# A minibinder against a Phyllobacteriaceae acetyltransferase

The target was an acetyltransferase from Phyllobacteriaceae, possibly a single domain of it. The site comprised one face of a helix, a neighbouring strand and nearby loops.

Target sequence: MQIASKPRVRLASRQELDEIGGLVSDAFASLRPVLAPHIFEPYVNDARDIAGRWAKASVAVLEAEGQLVGTVTYYADAAFDRMGWPPGLAGLRTLAVAPSAQGRGYGRVLCEWCVLQARLQGSSGLALHTASFMTSACKLYESLGFERRPAHDLFASDVIGFDPALGDQQIIAYLLPLKQVESSHDR

Starting 64-residue minibinder: MSPEGKKKILEILKQSIKISGLEPTNAVVVEHLEKHIEKTTNPKIREVYQENYDKYKAELEKEQ

This is the structural model for those sequences.
């Protein structure tokens, strides 16, 4: 009997778009009781729309034991994420791990993959937003050296476009500053 | 780029290869360097990739 292969991160194929969208929906389903429906539905619909970001992002998946168990969207240019980041940064979005695979360090593996891509391309940092109540995700990011950037915090109403009097959700910004691989000042 | 910076980018590449579930043999490193050379838009980064490619390609050819 062949020993199961190690978990691995790879770029998604176009044939996997529906499967990845389903993985995102399943992973984010736990947000339904904690987010108002006018926030939850458009947020999950946007997050699962892998096809809509395909041309402007790198979509990665994590395979374990022949199954997709996680995904992340990586923007080489964070400006294409449309979350207000200045040029020179990479971006990370839609980090999702299947519920049955959570608690095994897979979110960290996917995040580390994004950090490696940002370093390889020479980005000055890796930027992301997350909901303020996502405490496990925040702890993960902080453990990897991500720092809060309150000046870049947003509200769901700013991103989705609804009347904030209906109830709103803070979306907090993190940045991992990256030292340039090139150490000279002649960049 | 400093010699230390050039070695650091190679170390990062090998980590990226390992996270993909592959062993960073000379053949795998060459293959991944080819992809980065094609994709990067930063000429200083491309030069580093090209230098490492030339080195690893030569080592790979010695193995054959």

The target's helix presented Val109, Glu112, Trp113, Leu116, Gln117, Arg119, Leu120 and Gln121, followed by Gly122. Arg8 and Val9 lay on its strand, and Gln180 to Glu182 in its C-terminal tail. All structures and outcomes were computed, with predicted complexes judged at their interface, and nothing was measured. Each round modified the working design, the best found up to then.

## The strand contact and the outer helices

In round 1, the Ser20Gly variant seemed, by prediction, to bind far less strongly than the starting design. Binder Ser20, in helix 1, had hydrogen-bonded to the backbone of target Val9, and the variant could not be placed reliably. Glycine lacks a hydroxyl and loosens helices, and either could have mattered.

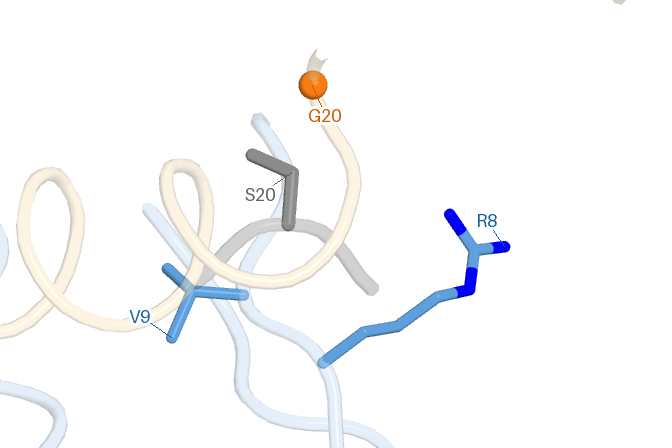
Ser20Gly laid onto the earlier pose beside target Arg8 and Val9, with the old side chain gray, the new residue orange and target residues blue. Throughout, dashed lines are the polar contacts of just the one model drawn; the text follows the consensus of the predictions, so the two can differ.

Round 2 brought Lys7Arg + Tyr49Leu, and predicted binding improved. Binder position 7, in helix 1, had no steady target contact either way. Tyr49, in helix 3, had packed against target Leu120 and hydrogen-bonded to its backbone, whereas leucine made no lasting contact. These contacts did not explain the gain, and neither substitution could be credited alone. Both entered the working design.

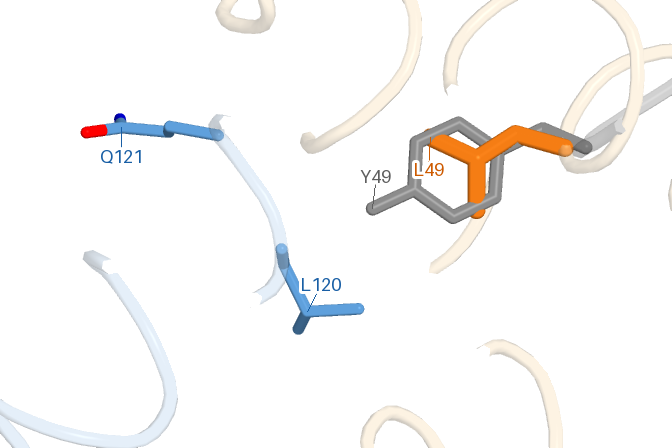
Tyr49Leu near target Leu120 and Gln121.

## Helix 1 and the binder's N-terminus

In round 3, the modelled interaction suffered with Lys8Ser. Binder Lys8 had rested against target Val181, which serine only grazed. Lysine's long hydrocarbon stem may have supplied packing that a short polar side chain could not.

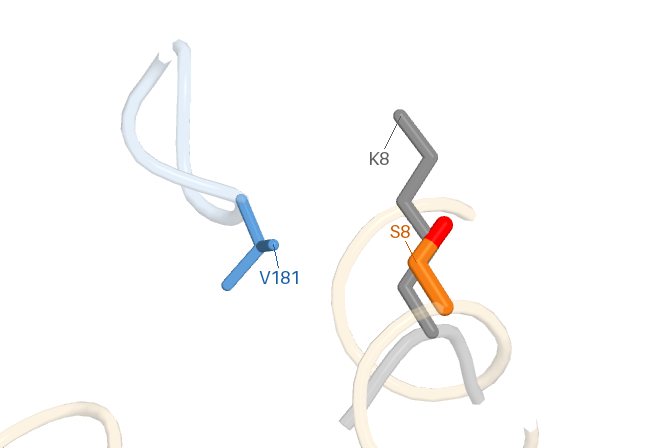
Lys8Ser beside target Val181.

In round 4, Ile12Lys + Leu13Phe rendered the binder far less potent in prediction. Binder Ile12 had packed against target Leu116, Arg119 and Leu120, and binder Leu13 against Leu120. No dependable pose remained. A positive charge on this largely nonpolar patch, or crowding by the aromatic ring, could have been responsible.

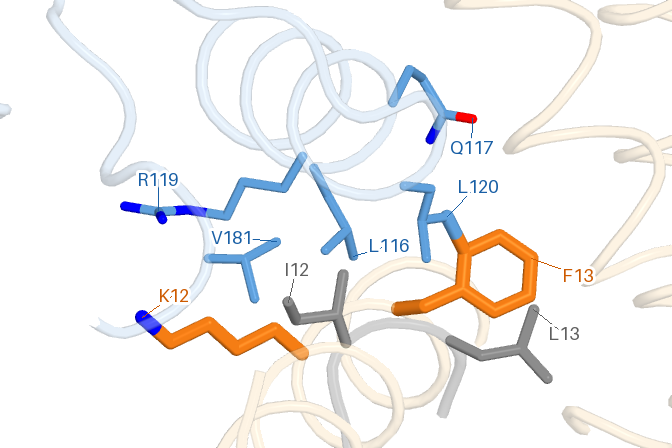
Ile12Lys + Leu13Phe with target Leu116, Gln117, Arg119, Leu120 and Val181.

Round 5's Met1Gln + Ser2Pro variant appeared to bind less strongly than the working design in the model. Binder Met1 had lain against target Glu182, while glutamine made no steady contact, nor did either residue at position 2. The pose shifted, bringing binder Ile45 against target Gly122. Lost methionine packing or a stiffer N-terminus might explain the decline.

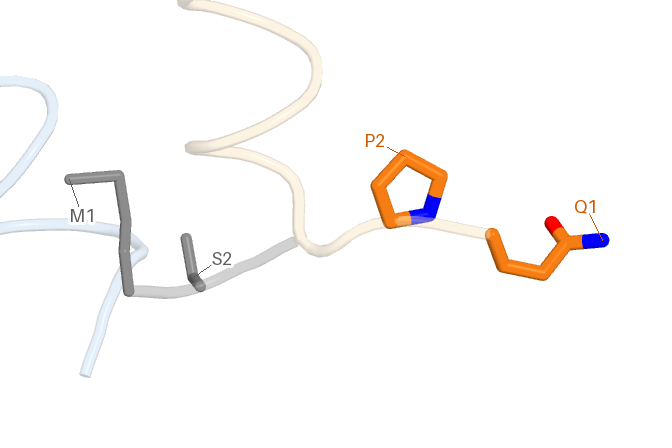
Met1Gln + Ser2Pro, with the old binder laid onto the new pose and no target residue near enough to draw.

Round 6 introduced Met1His + Ser16Val, and computed binding declined. Histidine kept the contact with target Glu182. Valine at binder position 16 still packed against target Leu116 but could not reproduce serine's hydrogen bond to target Gln117. Binder Ile45 gained contact with target Gly122, while binder Ile19 lost target Glu112. The missing hydroxyl was a plausible cause, though it was not isolated.

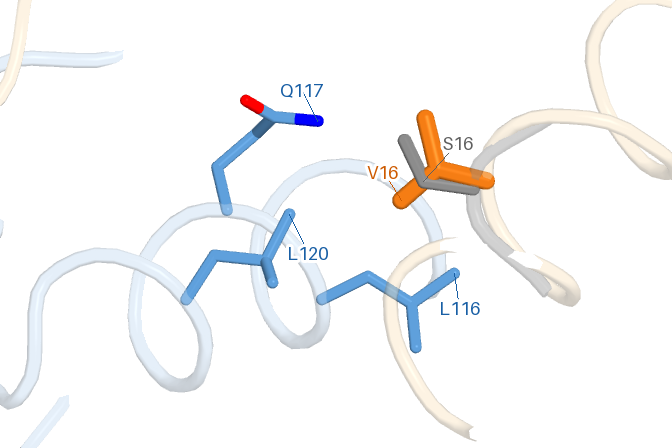
Ser16Val with target Leu116, Gln117 and Leu120.

## The loop after helix 2

In round 7, the predicted interaction was essentially unaffected by Thr40Leu. Binder Thr40 had packed against target Gln121 and hydrogen-bonded to its backbone. Leucine leaned on target Leu120 instead, binder His36 lost its contact there, and binder Thr41 gained a hydrogen bond to Gln121. The exchanges apparently cancelled, and the substitution was not kept.

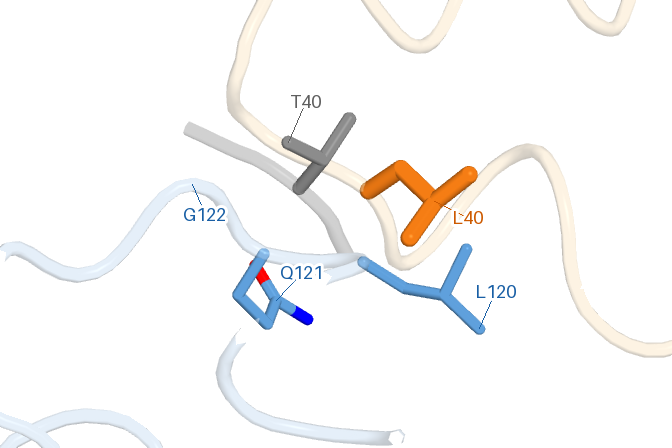
Thr40Leu with target Leu120, Gln121 and Gly122.

In round 8, Thr40Ala made the binder more potent in the model. Alanine gave up threonine's hydrogen bond and only brushed target Leu120 and Gln121, while binder Asn42 gained a hydrogen bond to target Gln180. Both replacements suggested that the threonine's bond was dispensable, and the smaller one perhaps let the loop settle more closely. Ala40 joined the working design.

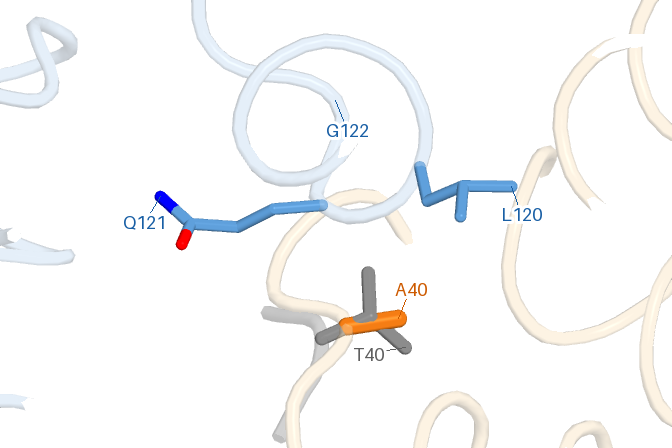
Thr40Ala with target Leu120, Gln121 and Gly122.

## Contacts along the three helices

Round 9's Ile19Glu + Lys44Glu variant was predicted to bind far less strongly. Binder Ile19 had packed against target Val109, Glu112, Trp113 and Leu116, and shared a backbone hydrogen bond with target Val9. Binder Lys44, in helix 3, had touched target Glu182 and formed a salt bridge with target Asp186. No convincing pose emerged. One glutamate probably faced a mostly hydrophobic pocket and the other an acidic tail, so either could have been costly.

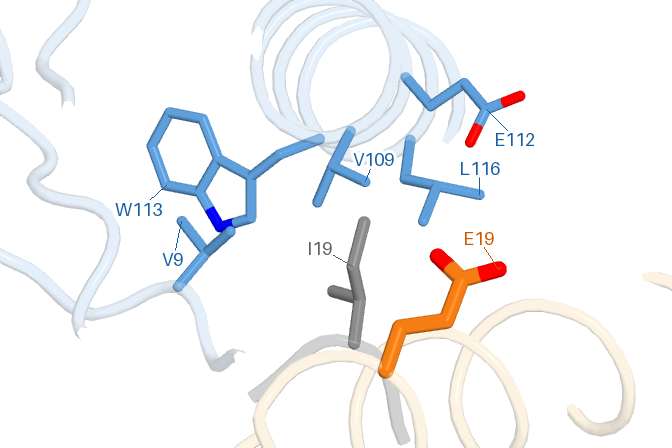
Ile19Glu laid onto the earlier pose, with target Val9, Val109, Glu112, Trp113 and Leu116.

Round 10 made the substitution Lys8Ile, and predicted binding fell sharply. Binder Lys8 by then only skimmed target Val181, and isoleucine had no steady contact. Farther away, binder Thr41 lost its hydrogen bonds to the backbone of target Gln121, and binder Asn42 its bond to target Gln180. As with serine, a shorter side chain fared worse, but the local contacts did not explain so large a drop.

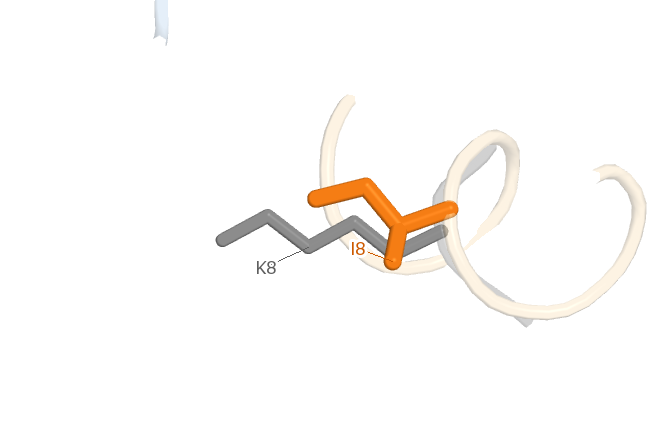
Lys8Ile, with the old binder laid onto the new pose and no target residue near enough to draw.

In round 11, the computed interaction benefited from His32Phe. Neither residue at this position in the binder's helix 2 touched the target steadily, so contacts offered no explanation. Phenylalanine may have improved packing within the binder. It was carried into the working design.

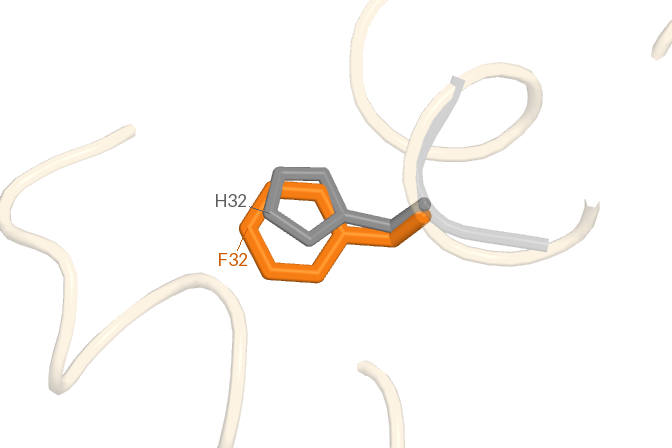
His32Phe, with no target residue near enough to draw.

In round 12, Lys18Asp + Ile19Met left the binder less potent by prediction. Binder Lys18 had scarcely met target Lys6, whereas aspartate formed a salt bridge with it. Methionine retained the backbone bond to target Val9 and the packing against target Val109, Trp113 and Leu116, but lost Glu112. Its flexible chain may have fitted less snugly than isoleucine, although the substitutions were not separated.

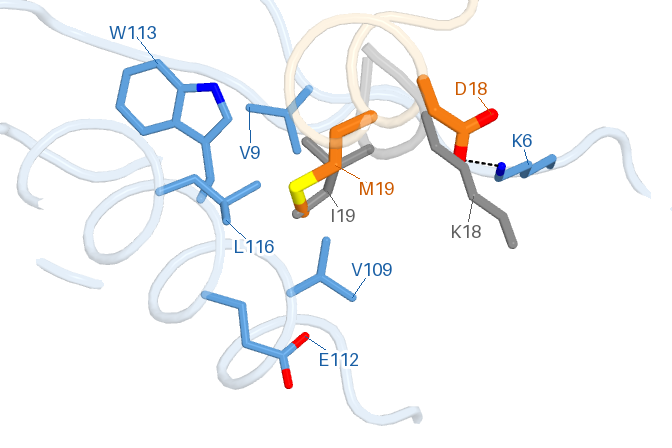
Lys18Asp + Ile19Met with target Lys6, Val9, Val109, Glu112, Trp113 and Leu116.

Round 13's Ile12Glu + His36Leu variant seemed to bind far less strongly in the model. Glutamate kept isoleucine's packing partners and added a salt bridge to target Arg119. Leucine, like binder His36 in helix 2, lay against target Leu120, and binder Lys39 gained a hydrogen bond to target Ser58. However, binder Leu13 lost target Leu120, binder Ile19 lost target Leu116, and binder Asn42 lost its backbone bond to target Gln121. A charge at position 12 may have unsettled the hydrophobic seam, though His36Leu could have contributed.

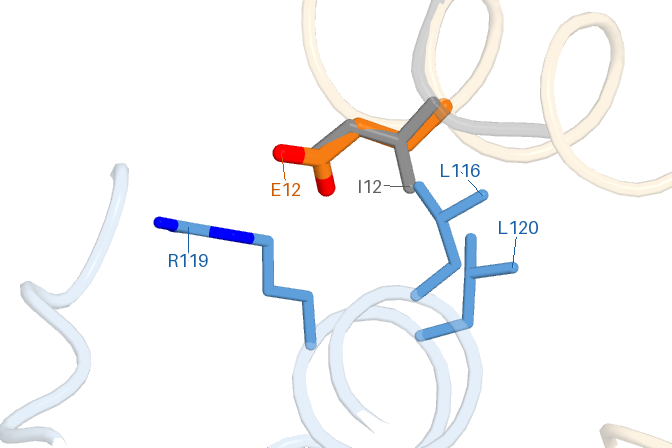
Ile12Glu with target Leu116, Arg119 and Leu120.

Round 14 brought Gly5Ala + Ser20Lys, and computed binding declined steeply. Binder Gly5 had lightly touched target Val181, and binder Ser20 had bonded to the backbone of target Val9. The variant had no trustworthy pose. With round 1, this suggested a need for a small hydroxyl side chain at position 20, although alanine's share was unknown.

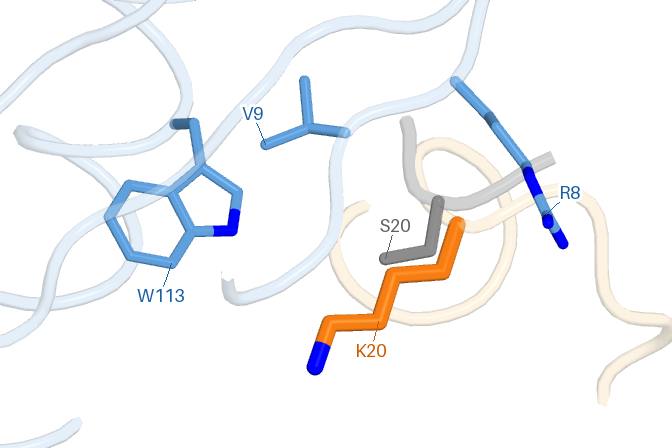
Ser20Lys with target Arg8, Val9 and Trp113.

## Around the end of the target helix

In round 15, the predicted interaction suffered badly with His36Glu. Glutamate still packed against target Leu120, and binder Lys39 gained a hydrogen bond to target Gln117. However, binder Thr41 and Asn42 lost their backbone bonds to target Gln121, and Asn42 left target Gly122. Leucine at position 36 had also accompanied a lost loop bond, so histidine may have helped position the loop.

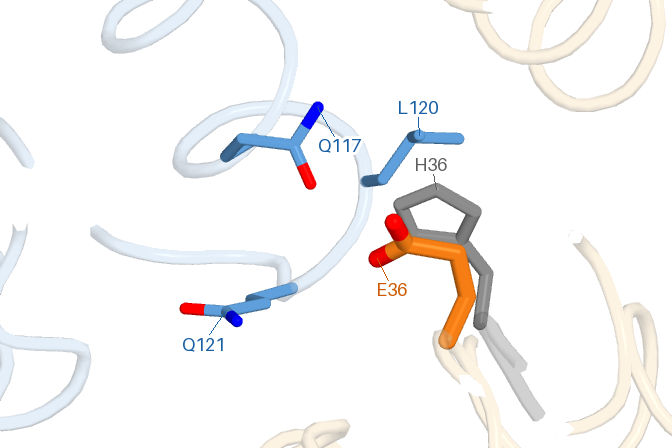
His36Glu with target Gln117, Leu120 and Gln121.

In round 16, Asn42Tyr rendered the binder much less potent in prediction. Binder Asn42 had shared a backbone hydrogen bond with target Gln121 and packed against target Gly122. With tyrosine, no reliable placement was found. Asparagine often caps the start of a helix, and a bulky ring may have distorted this turn into helix 3.

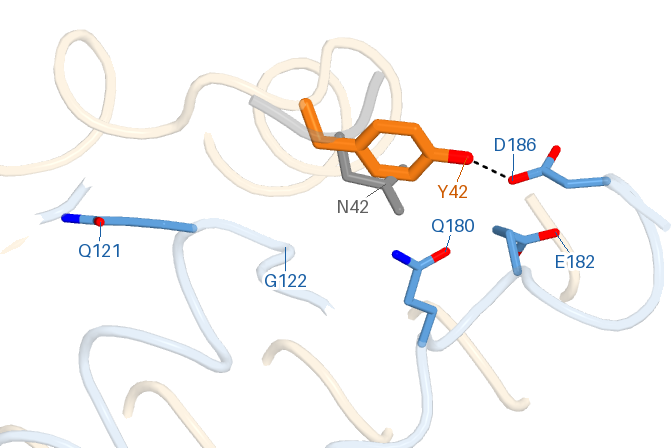
Asn42Tyr with target Gln121, Gly122, Gln180, Glu182 and Asp186.

## What the target wanted

The best design came from round 11 and carried Lys7Arg + His32Phe + Thr40Ala + Tyr49Leu. Its predicted binding was far better than the start's, with a confidently modelled interface.

Final sequence: MSPEGKRKILEILKQSIKISGLEPTNAVVVEFLEKHIEKATNPKIREVLQENYDKYKAELEKEQ

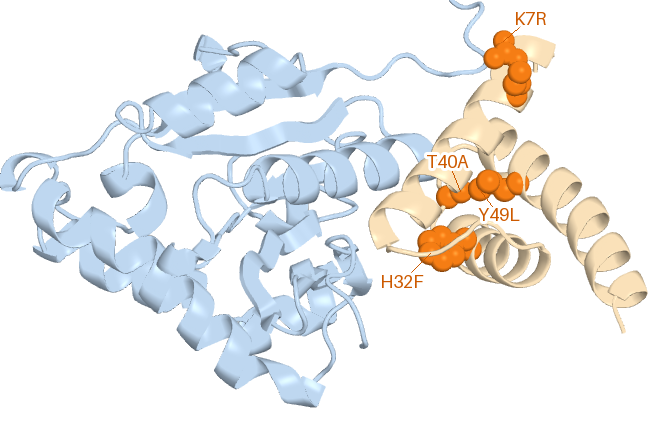
The final complex, with the target pale blue, the binder pale orange and side chains differing from the start as orange spheres.

The predictions favored hydrophobic side chains along the target helix: binder Ile12 and Leu13 around target Leu120, and binder Ile19 against target Val109, Trp113 and Leu116. They also favored small hydroxyl side chains, with binder Ser16 bonding to target Gln117 and binder Ser20 to the backbone of target Val9. The evidence for positions 12, 13, 16 and 19 came only from paired substitutions.

At the helix's end, the models preferred binder His36 on target Leu120, a small residue at binder position 40, and binder Thr41 and Asn42 bonding through their backbones to target Gln121. Near the target's tail they favored the binder's long Met1 and Lys8.

The predictions argued against charges at binder positions 12, 19 and 36, glycine or lysine at 20, and an aromatic ring at 42. Variants that gained a salt bridge while losing packing also fared worse in the models.